# A two-helix minibinder on the strands of a DUF3575 protein

The surface covered by this binder is a largely nonpolar stretch of β-strands, bordered by loops, on a DUF3575 domain-containing protein from Capnocytophaga. The binder has 71 residues and lays two helices across it. All structures and binding outcomes described here come from computer prediction, not from measurement.

Target sequence: MKKIILMLIVSFPLFTKAQDIAVKRQIGIDATMLGVGAFIEQPISTNILAEISAGVGSSVLKNLGSINYVFDDFRPYTRIELKRFYNRDNRIRKNKNILFNKGNYIGFQNKLYYGIKADEGTHTFMINELHWGVQTELHNRLLLNFHIGLGYASTKYSLYSSFLPTIGLKIKYVIF

Starting binder: SERRAEKLAELLALAVEMQAVSAALMELTLSPPSDDPDDRRERAEERAELLRQWREKAPPLFDFVREINDD

The two are predicted to dock like this:
């Protein structure tokens, strides 16, 4: 009995330290040039973070030879991402800030756009991305999130549609 | 200070432009397939131009983000 309790007590500091360096649950809002939404970041393990986000985004109207933002055609979206952070241990060793789930990661993201207009009505589009990302603090609770990678877009019309490069820049504000 | 502010402004403008390029690529990819050969050709040409812009402009933006992240 006493030996088991002692082993549990001795092991407790190691468990607590692992939790101190782990990614944390965060809830807030995010914004890009193309939309606004809310997010929940949920720890899966010490360096793996799941994120769920939903919001409304605008579209880009493409005419031949020009690109124009369209702010009157809002599209609901949902987004699920798994982030594997790979440089948090190094940041801790260098006594660098890891607050607000700051760090570099490799991520897999599924994004669904609803209400995309087409000649045949409205459609749901799906994009799956594998990307490199950075989440860093600009100011207390105000985060910059950038990612760059490769996406695969699919619909019922183009299930085998091509890959495309992806890039995203968003500002996040952590409420909780 | 002044050089940093000018560089930041330039890279922010680049980020806005790159998000527009990426959104245009997404819209083009998400568009229903066309049976019109001329429309398919126009889409292919537009996609190629957007990919060229992406390849030209993404490296400077990536480097800027890395610089911010190092601090």
């Amino acid at each position: 009995m006493k030996k088991i309790i002692l082993m549990l007590i001795v092991s407790f500091p190691l468990f607590t330290k692992a939790q101190d360096i782990a990614v944390k649950r965060q809830i807030g809002i995010d914004a890009t040039m193309l939309g606004v939404g809310a997010f929940i970041e949920q720890p899966i393990s010490t360096n793996i973070l799941a994120e769920i986000s939903a919001g409304v985004g605008s579209s880009v109207l493409k005419n031949l030879g020009s690109i124009n933002y369209v702010f009157d055609d809002f599209r609901p979206y949902t987004r699920i991402e798994l982030k594997r952070f790979y440089n948090r241990d190094n940041r801790i060793r260098k006594n660098k800030n890891i607050l607000f789930n700051k760090g570099n990661y490799i991520g897999f993201q599924n994004k669904l756009y609803y209400g995309i207009k087409a000649d045949e009505g409205t459609h749901t589009f799906m994009i799956n991305e594998l990307h490199w990302g950075v989440q860093t603090e600009l100011h207390n609770r105000l985060l910059l999130n950038f990612h760059i990678g490769l996406g695969y877009a699919s619909t019922k019309y183009s299930l085998y549609s091509s890959f495309l490069p992806t890039i995203g820049l968003k500002i996040k504000y952590v409420i909780f | 200070s002044e050089r940093r502010a000018e560089k930041l402004a330039e890279l922010l403008a680049l980020a806005v432009e790159m998000q527009a390029v990426s959104a245009a690529l997404m819209e083009l990819t998400l568009s229903p397939p066309s049976d019109d050969p001329d429309d398919r050709r126009e889409r292919a040409e537009e996609r190629a131009e957007l990919l060229r812009q992406w390849r030209e402009k993404a490296p400077p933006l990536f480097d800027f983000v890395r610089e911010i992240n190092d601090d």

Each variant is built on the baseline, the best design up to that point, and compared with it. Mutations always refer to the binder.

## Helix 1 and the loops beside it

The first variant is Arg4→Leu/Thr29→Asp. Arg4 makes no lasting contact, and Thr29 only grazes the target's Ala153, Ser162 and Leu164. The pair is computed to be strongly favorable and becomes the baseline. Asp29 hydrogen-bonds to the target's Ser162, while Leu4 stays clear. A carboxylate is a good partner for a hydroxyl, which makes Asp29 the likelier cause, although the pair is not separated here.

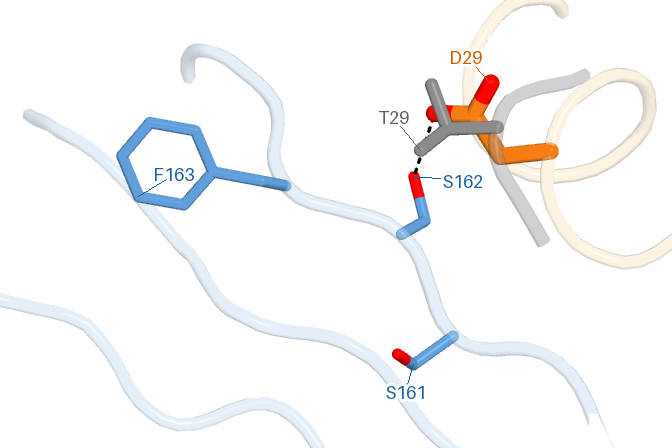
Thr29→Asp near the target's Ser161, Ser162 and Phe163, with the old binder laid onto the new pose, the old side chain gray, the new one orange and target residues blue. Each close-up shows one of several predicted models, with close polar atoms joined by dashes; some don't hold up in repeat predictions, and the text doesn't count them.

In Ala13→Met/Gln19→Phe/Gln53→Phe, only Gln19 starts in steady contact, against the target's Met33. The result is predicted to be damaging. Phe19 adds the target's Leu34 and Ile167, but the binder's Arg47 loses its hydrogen bond to the backbone of target Phe163. Met13 and Phe53 find no partner, so they may simply expose nonpolar surface.

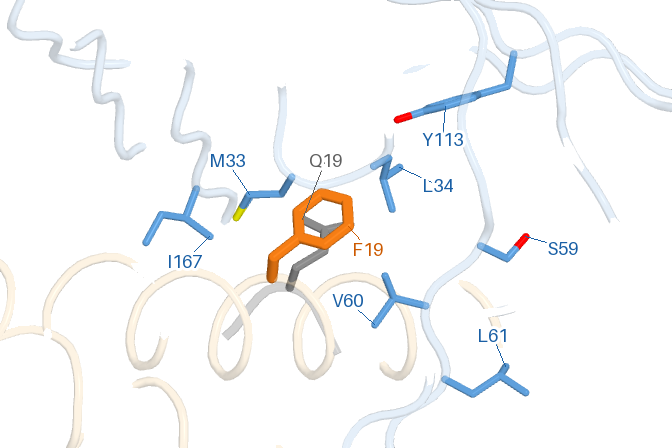
Gln19→Phe among target residues including Met33, Leu34 and Ile167.

Next comes Ala20→Tyr/Ala23→Met/Ala24→Val/Leu30→Ile. Ala20 and Ala24 brush the target's Ile67 and Leu64, and Ala23 has no steady partner. Leu30 rests on target Phe125 and Ser161, with a backbone hydrogen bond to Ser158. This set is computed to be highly unfavorable. Tyr20 and Met23 reach target Ile67 and Val60, but Ile30 exchanges its old partners for Ala153. The β-branched valine and isoleucine may also suit the helix poorly.

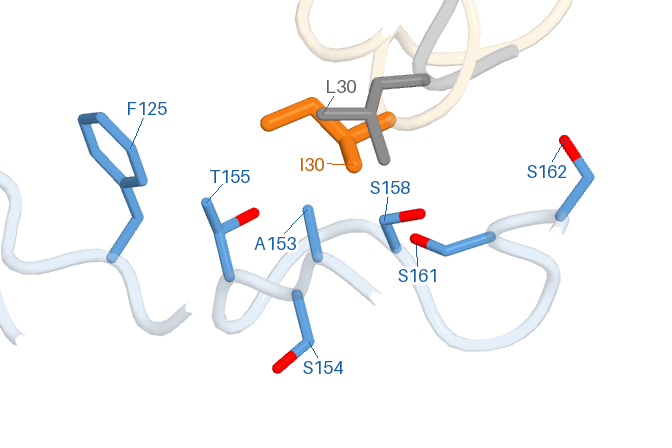
Leu30→Ile beside target residues including Phe125, Ala153, Ser158 and Ser161.

## The binder's termini and the face of helix 1

Leu8→Tyr/Glu27→Phe/Asn69→Asp/Asp70→Glu alters both ends of the chain. Leu8 sits against the target's Leu138 and Leu144, while Glu27 is free. Asn69 touches target Val134 and hydrogen-bonds to Asn104. Asp70 forms salt bridges with target Arg91 and Lys102 and a backbone hydrogen bond to Lys96. The variant is predicted to be severely damaging. Phe27 gains target Ile116 and Phe125, and Asp69 pairs with Arg91, but Tyr8 loses Leu144 and Glu70 holds nothing. The losses may outweigh the gains, though no single mutation can be blamed.

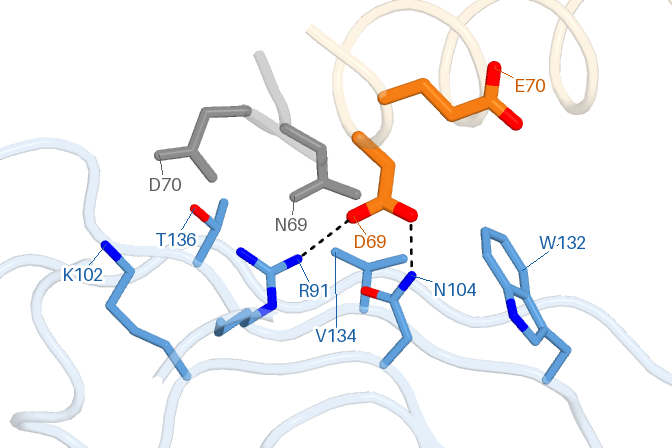
Asn69→Asp/Asp70→Glu near target residues including Arg91, Lys102, Asn104 and Val134.

Leu12→Ile/Val16→Ile/Asp29→Thr changes residues that lie, in turn, on the target's Met33 and Leu169, on Tyr69, and on Ser162. The combination is computed to be very unfavorable. Ile12 only skims Met33, Ile16 moves over to it, and Thr29 touches Ser162 without the hydrogen bond. Thinner packing and the lost bond could both contribute.

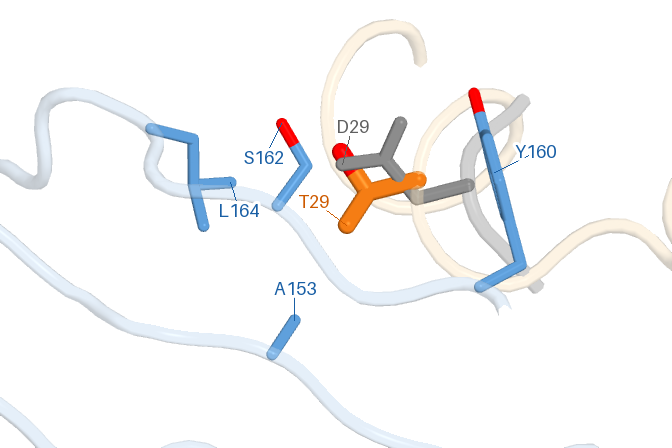
Asp29→Thr near the target's Ala153, Tyr160, Ser162 and Leu164, with the old binder laid onto the new pose.

In Ala15→Phe/Met18→Phe/Asn69→Ser, the original Ala15 contacts the target's Met33 and Leu169, Met18 contacts Ile167, and Asn69 contacts Asn104 and Val134. The change is predicted to be highly damaging, and the binder can no longer be placed with confidence. With no dependable contacts to read, one can only suspect that two rings overfill the space under helix 1.

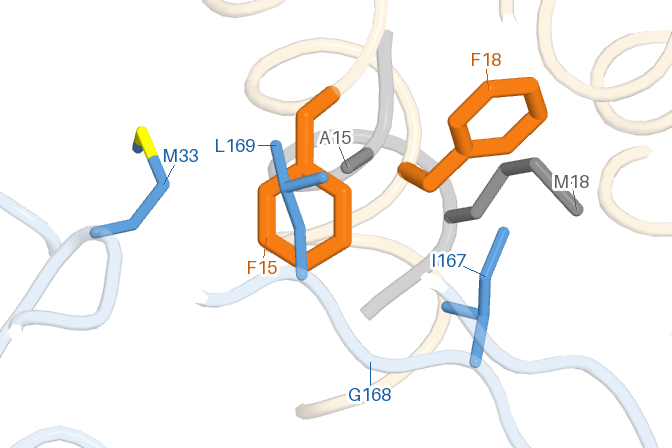
Ala15→Phe/Met18→Phe by the target's Met33, Ile167, Gly168 and Leu169.

## The strand from Pro165 to Leu169

Trp54→Phe is a single mutation in helix 2, where the tryptophan covers the target's Ile148, Pro165 and Thr166. It is predicted to be advantageous and joins the baseline. Phe54 keeps those partners and adds Ile167. The smaller, wholly nonpolar ring probably settles more closely against the strand.

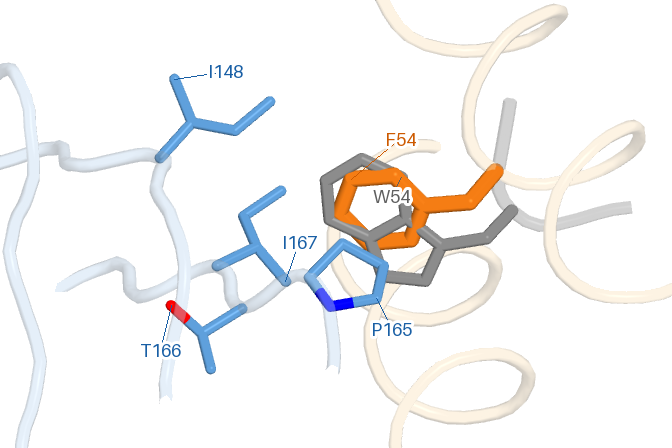
Trp54→Phe with the target's Ile148, Pro165, Thr166 and Ile167.

Gln19→Trp/Ala20→Phe/Met26→Phe puts aromatic rings along helix 1. Beforehand, Gln19 meets the target's Met33, Ala20 grazes Ile67, and Met26 lies against Phe125, Ala153 and Leu164. The outcome is computed to be strongly unfavorable, with no reliable binding position. Crowding is plausible, since rigid rings adapt less readily than glutamine or methionine.

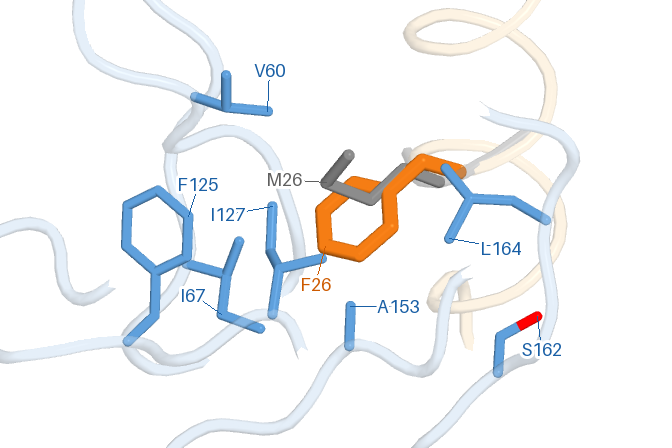
Met26→Phe among target residues including Phe125, Ile127, Ala153 and Leu164.

Ala15→Ser/Arg40→Glu changes one residue that touches the target's Leu169 and another with no regular contact. Together they are predicted to be very damaging. Ser15 still meets Leu169 and Glu40 remains free, while the binder's Gln19 and Phe62 lose target Met33 and Ile148, respectively.

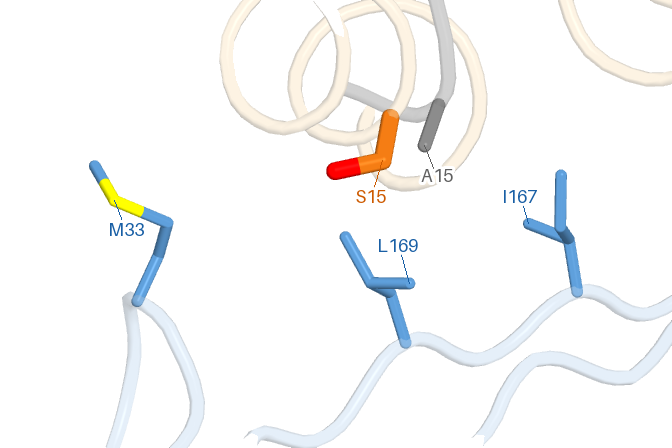
Ala15→Ser, from the variant with Arg40→Glu, near the target's Met33, Ile167 and Leu169.

Ala15→Ser is then tried alone, again replacing the methyl group against the target's Leu169. It is computed to be sharply unfavorable, so the loss does not require Glu40. The Leu169 contact survives, but distant ones disappear, including a salt bridge from binder Asp71 to target Arg91. A hydroxyl may be awkward among nonpolar neighbors, at least in this baseline.

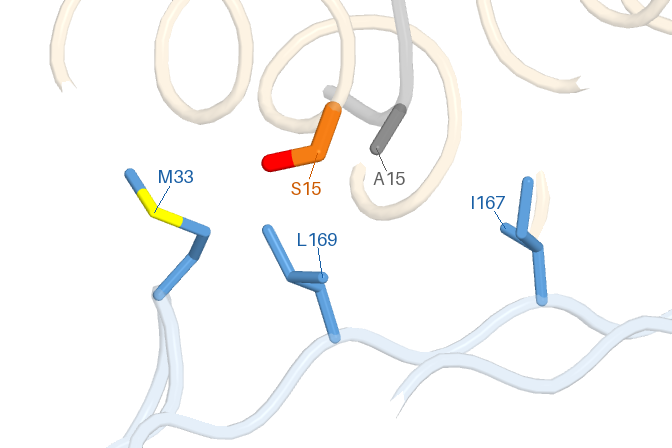
Ala15→Ser alone, with the target's Met33, Ile167 and Leu169.

## The Tyr160 loop and the strands under helix 2

For Leu30→Tyr/Leu51→Phe/Asp70→His, the starting contacts are Leu30 with the target's Phe125 and Ser161, Leu51 with Pro165, and the Asp70 backbone with Lys96. The variant is predicted to be tolerated, with no real gain, and the baseline stands. Tyr30 switches to target Tyr160, Phe51 adds Leu164, and His70 lets go. New packing may roughly offset the polar contacts lost by the binder's tail.

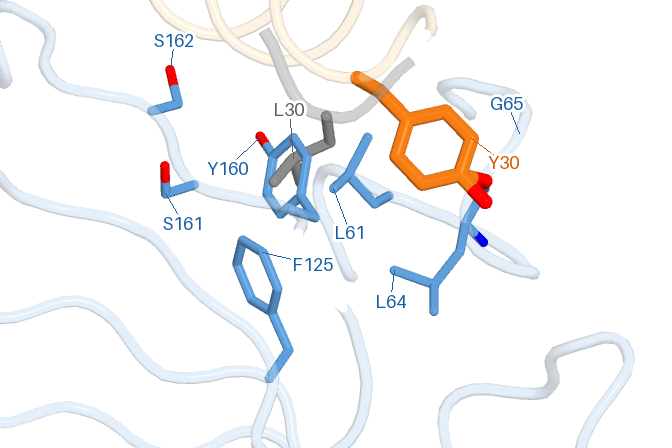
Leu30→Tyr near target residues including Phe125, Tyr160 and Ser161.

Asp29→Glu lengthens the side chain that hydrogen-bonds to the target's Ser162. This one extra methylene is computed to be highly unfavorable. Glu29 retains the bond, but binder residues Leu8, Leu12 and Gln19 lose target Leu138, Leu169 and Met33, respectively, while other contacts form. The longer reach may shift helix 1, suggesting that length matters here as well as charge.

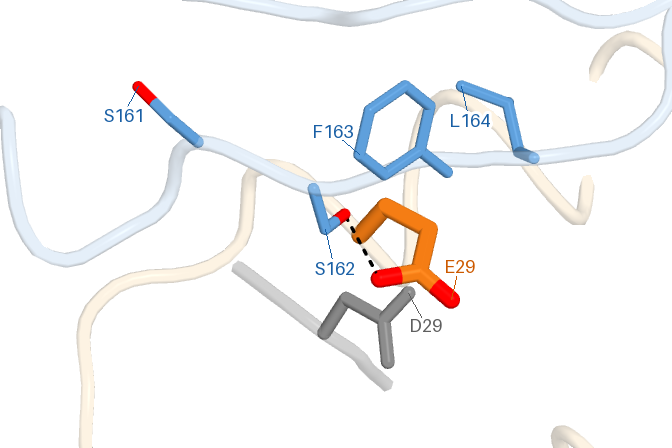
Asp29→Glu beside the target's Ser161, Ser162, Phe163 and Leu164.

Ala15→Ser/Leu61→Met pairs the mutation facing the target's Leu169 with one at binder Leu61, which rests on Phe146 and Ile167. The pair is predicted to be tolerated, about level with the baseline, and is not kept. Both new residues retain the old partners. Flexible Met61 may compensate for the serine, but the contacts do not show how. The cost of Ser15 thus appears to depend on context.

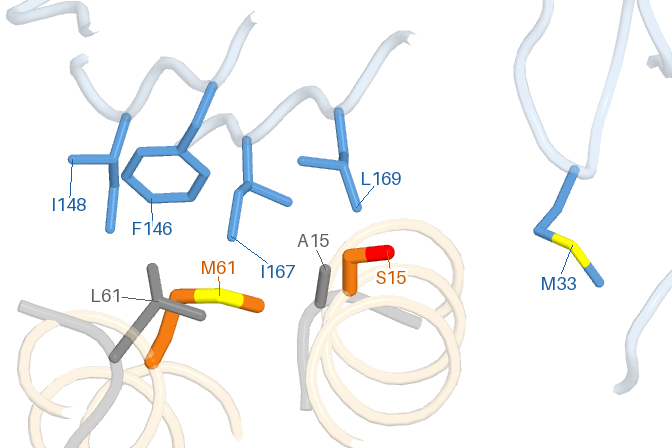
Ala15→Ser/Leu61→Met with target residues including Phe146, Ile167 and Leu169.

Pro32→Asp/Phe54→Gln/Leu61→His replaces three nonpolar residues. Pro32, in the binder's loop, leans on the target's Tyr160. Phe54 covers target Ile148 and Pro165 through Ile167, and binder Leu61 covers Phe146 and Ile167. The variant is predicted to be severely damaging, and its placement is uncertain. Polar groups would probably pay to shed water here without finding partners in return.

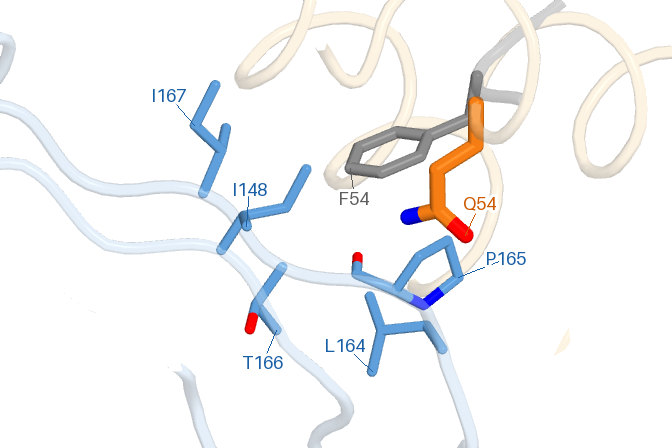
Phe54→Gln near target residues including Ile148, Pro165 and Ile167, with the variant laid onto the earlier design's pose.

## The flanks near Val60 and Val134

In Val16→Met/Val21→Ser/Ala23→Asp/Leu30→Phe, Val16 initially brushes the target's Met33 and Tyr69, and Val21 is free. Ala23 touches target Val60, while Leu30 touches Phe125 and Ser161. The set is computed to be favorable and becomes the baseline. Met16 now rests fully on Met33 and Tyr69, and Ser21 stays free. Asp23 keeps Val60 and hydrogen-bonds to the backbone of target Leu61. Phe30 spreads over target Ala153 through Thr155, Tyr160 and Ser161. Both fuller packing and the new bond may help, but their shares are unknown.

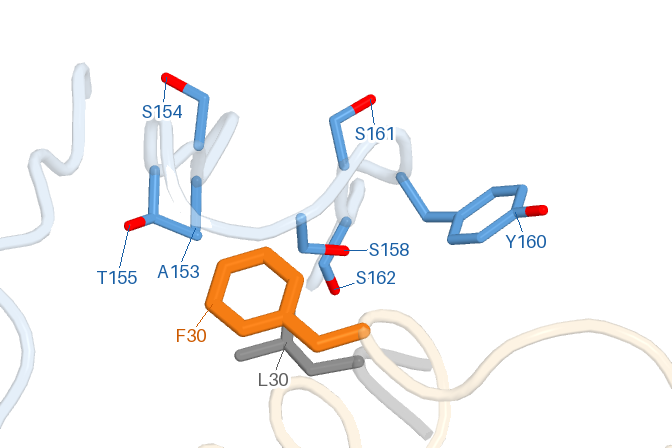
Leu30→Phe against target residues including Ala153, Ser154, Thr155, Tyr160 and Ser161.

Glu27→Ala trims a side chain that only skims the target's Lys62. It is computed to be neutral, so Glu27 stays. Ala27 is similarly marginal, grazing target Lys62 and Ile67, which suggests that the charge contributes little.

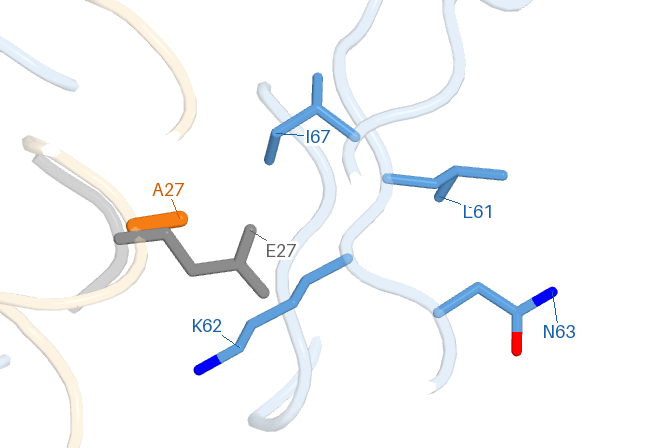
Glu27→Ala near the target's Leu61, Lys62, Asn63 and Ile67.

Val65→Leu/Asn69→Ile/Asp70→Asn alters the end of helix 2. Val65 lies on the target's Val134 and Phe146, Asn69 on Val134, and Asp70 forms salt bridges with Arg91 and Lys102. The combination is predicted to be advantageous and is carried forward. Leu65 adds target Trp132 and Ile69 adds Thr136, while Asn70 makes no lasting contact. Broader nonpolar coverage seems to outweigh the lost salt bridges, though the mutations are not tested separately.

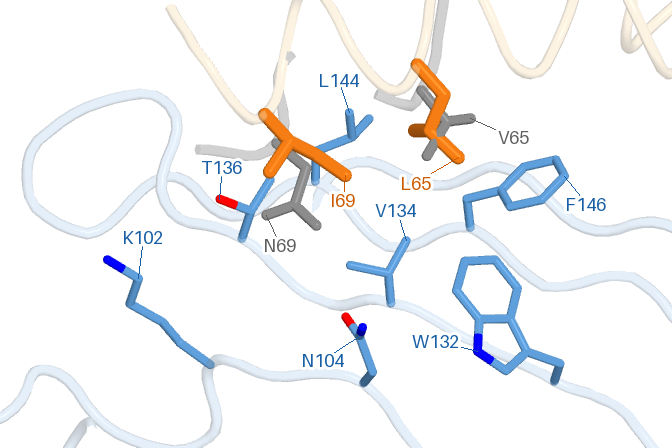
Val65→Leu/Asn69→Ile over target residues including Trp132, Val134, Thr136 and Phe146.

## What the target surface asks of a binder

The best design carries Arg4→Leu/Val16→Met/Val21→Ser/Ala23→Asp/Thr29→Asp/Leu30→Phe/Trp54→Phe/Val65→Leu/Asn69→Ile. It also has Asp70→Asn. It is computed to be far more favorable than the start, with a confidently modelled interface.

Final binder: SERLAEKLAELLALAMEMQASSDALMELDFSPPSDDPDDRRERAEERAELLRQFREKAPPLFDFLREIIND

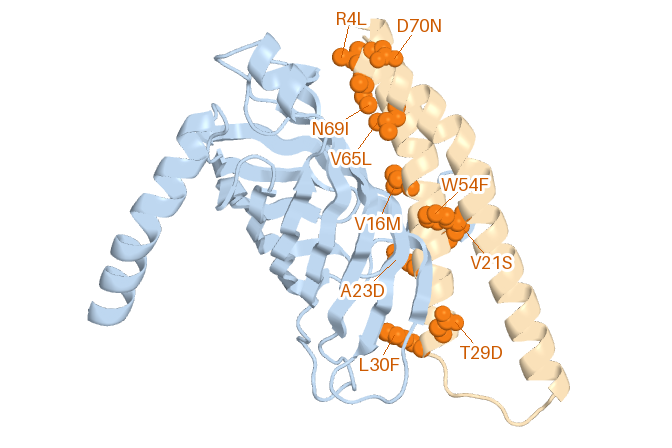
The final complex, with the target pale blue, the binder pale orange and side chains that differ from the start shown as orange spheres.

The predictions favor nonpolar side chains of fitting size over the target's strands. On binder helix 2, these are Phe54 over target Ile148 and Pro165 through Ile167, with Leu61, Phe62, Leu65 and Ile69 covering the patch of target Trp132, Val134, Thr136 and Phe146. On helix 1, Leu12, a small Ala15 and a flexible Met16 surround target Met33, while Met26 and Phe30 cover the region around Ala153.

The favored polar groups are short and have a definite partner: binder Asp29 with target Ser162, and binder Asp23 with the backbone of target Leu61. The charges at binder positions 27 and 70 appear dispensable. Single mutations support the choices at 15, 29 and 54 directly, while most others rest on combinations.

The predictions argue against lengthening binder Asp29, placing serine at 15 on its own, loading the middle of helix 1 with several bulky rings, and making positions 32, 54 and 61 polar together.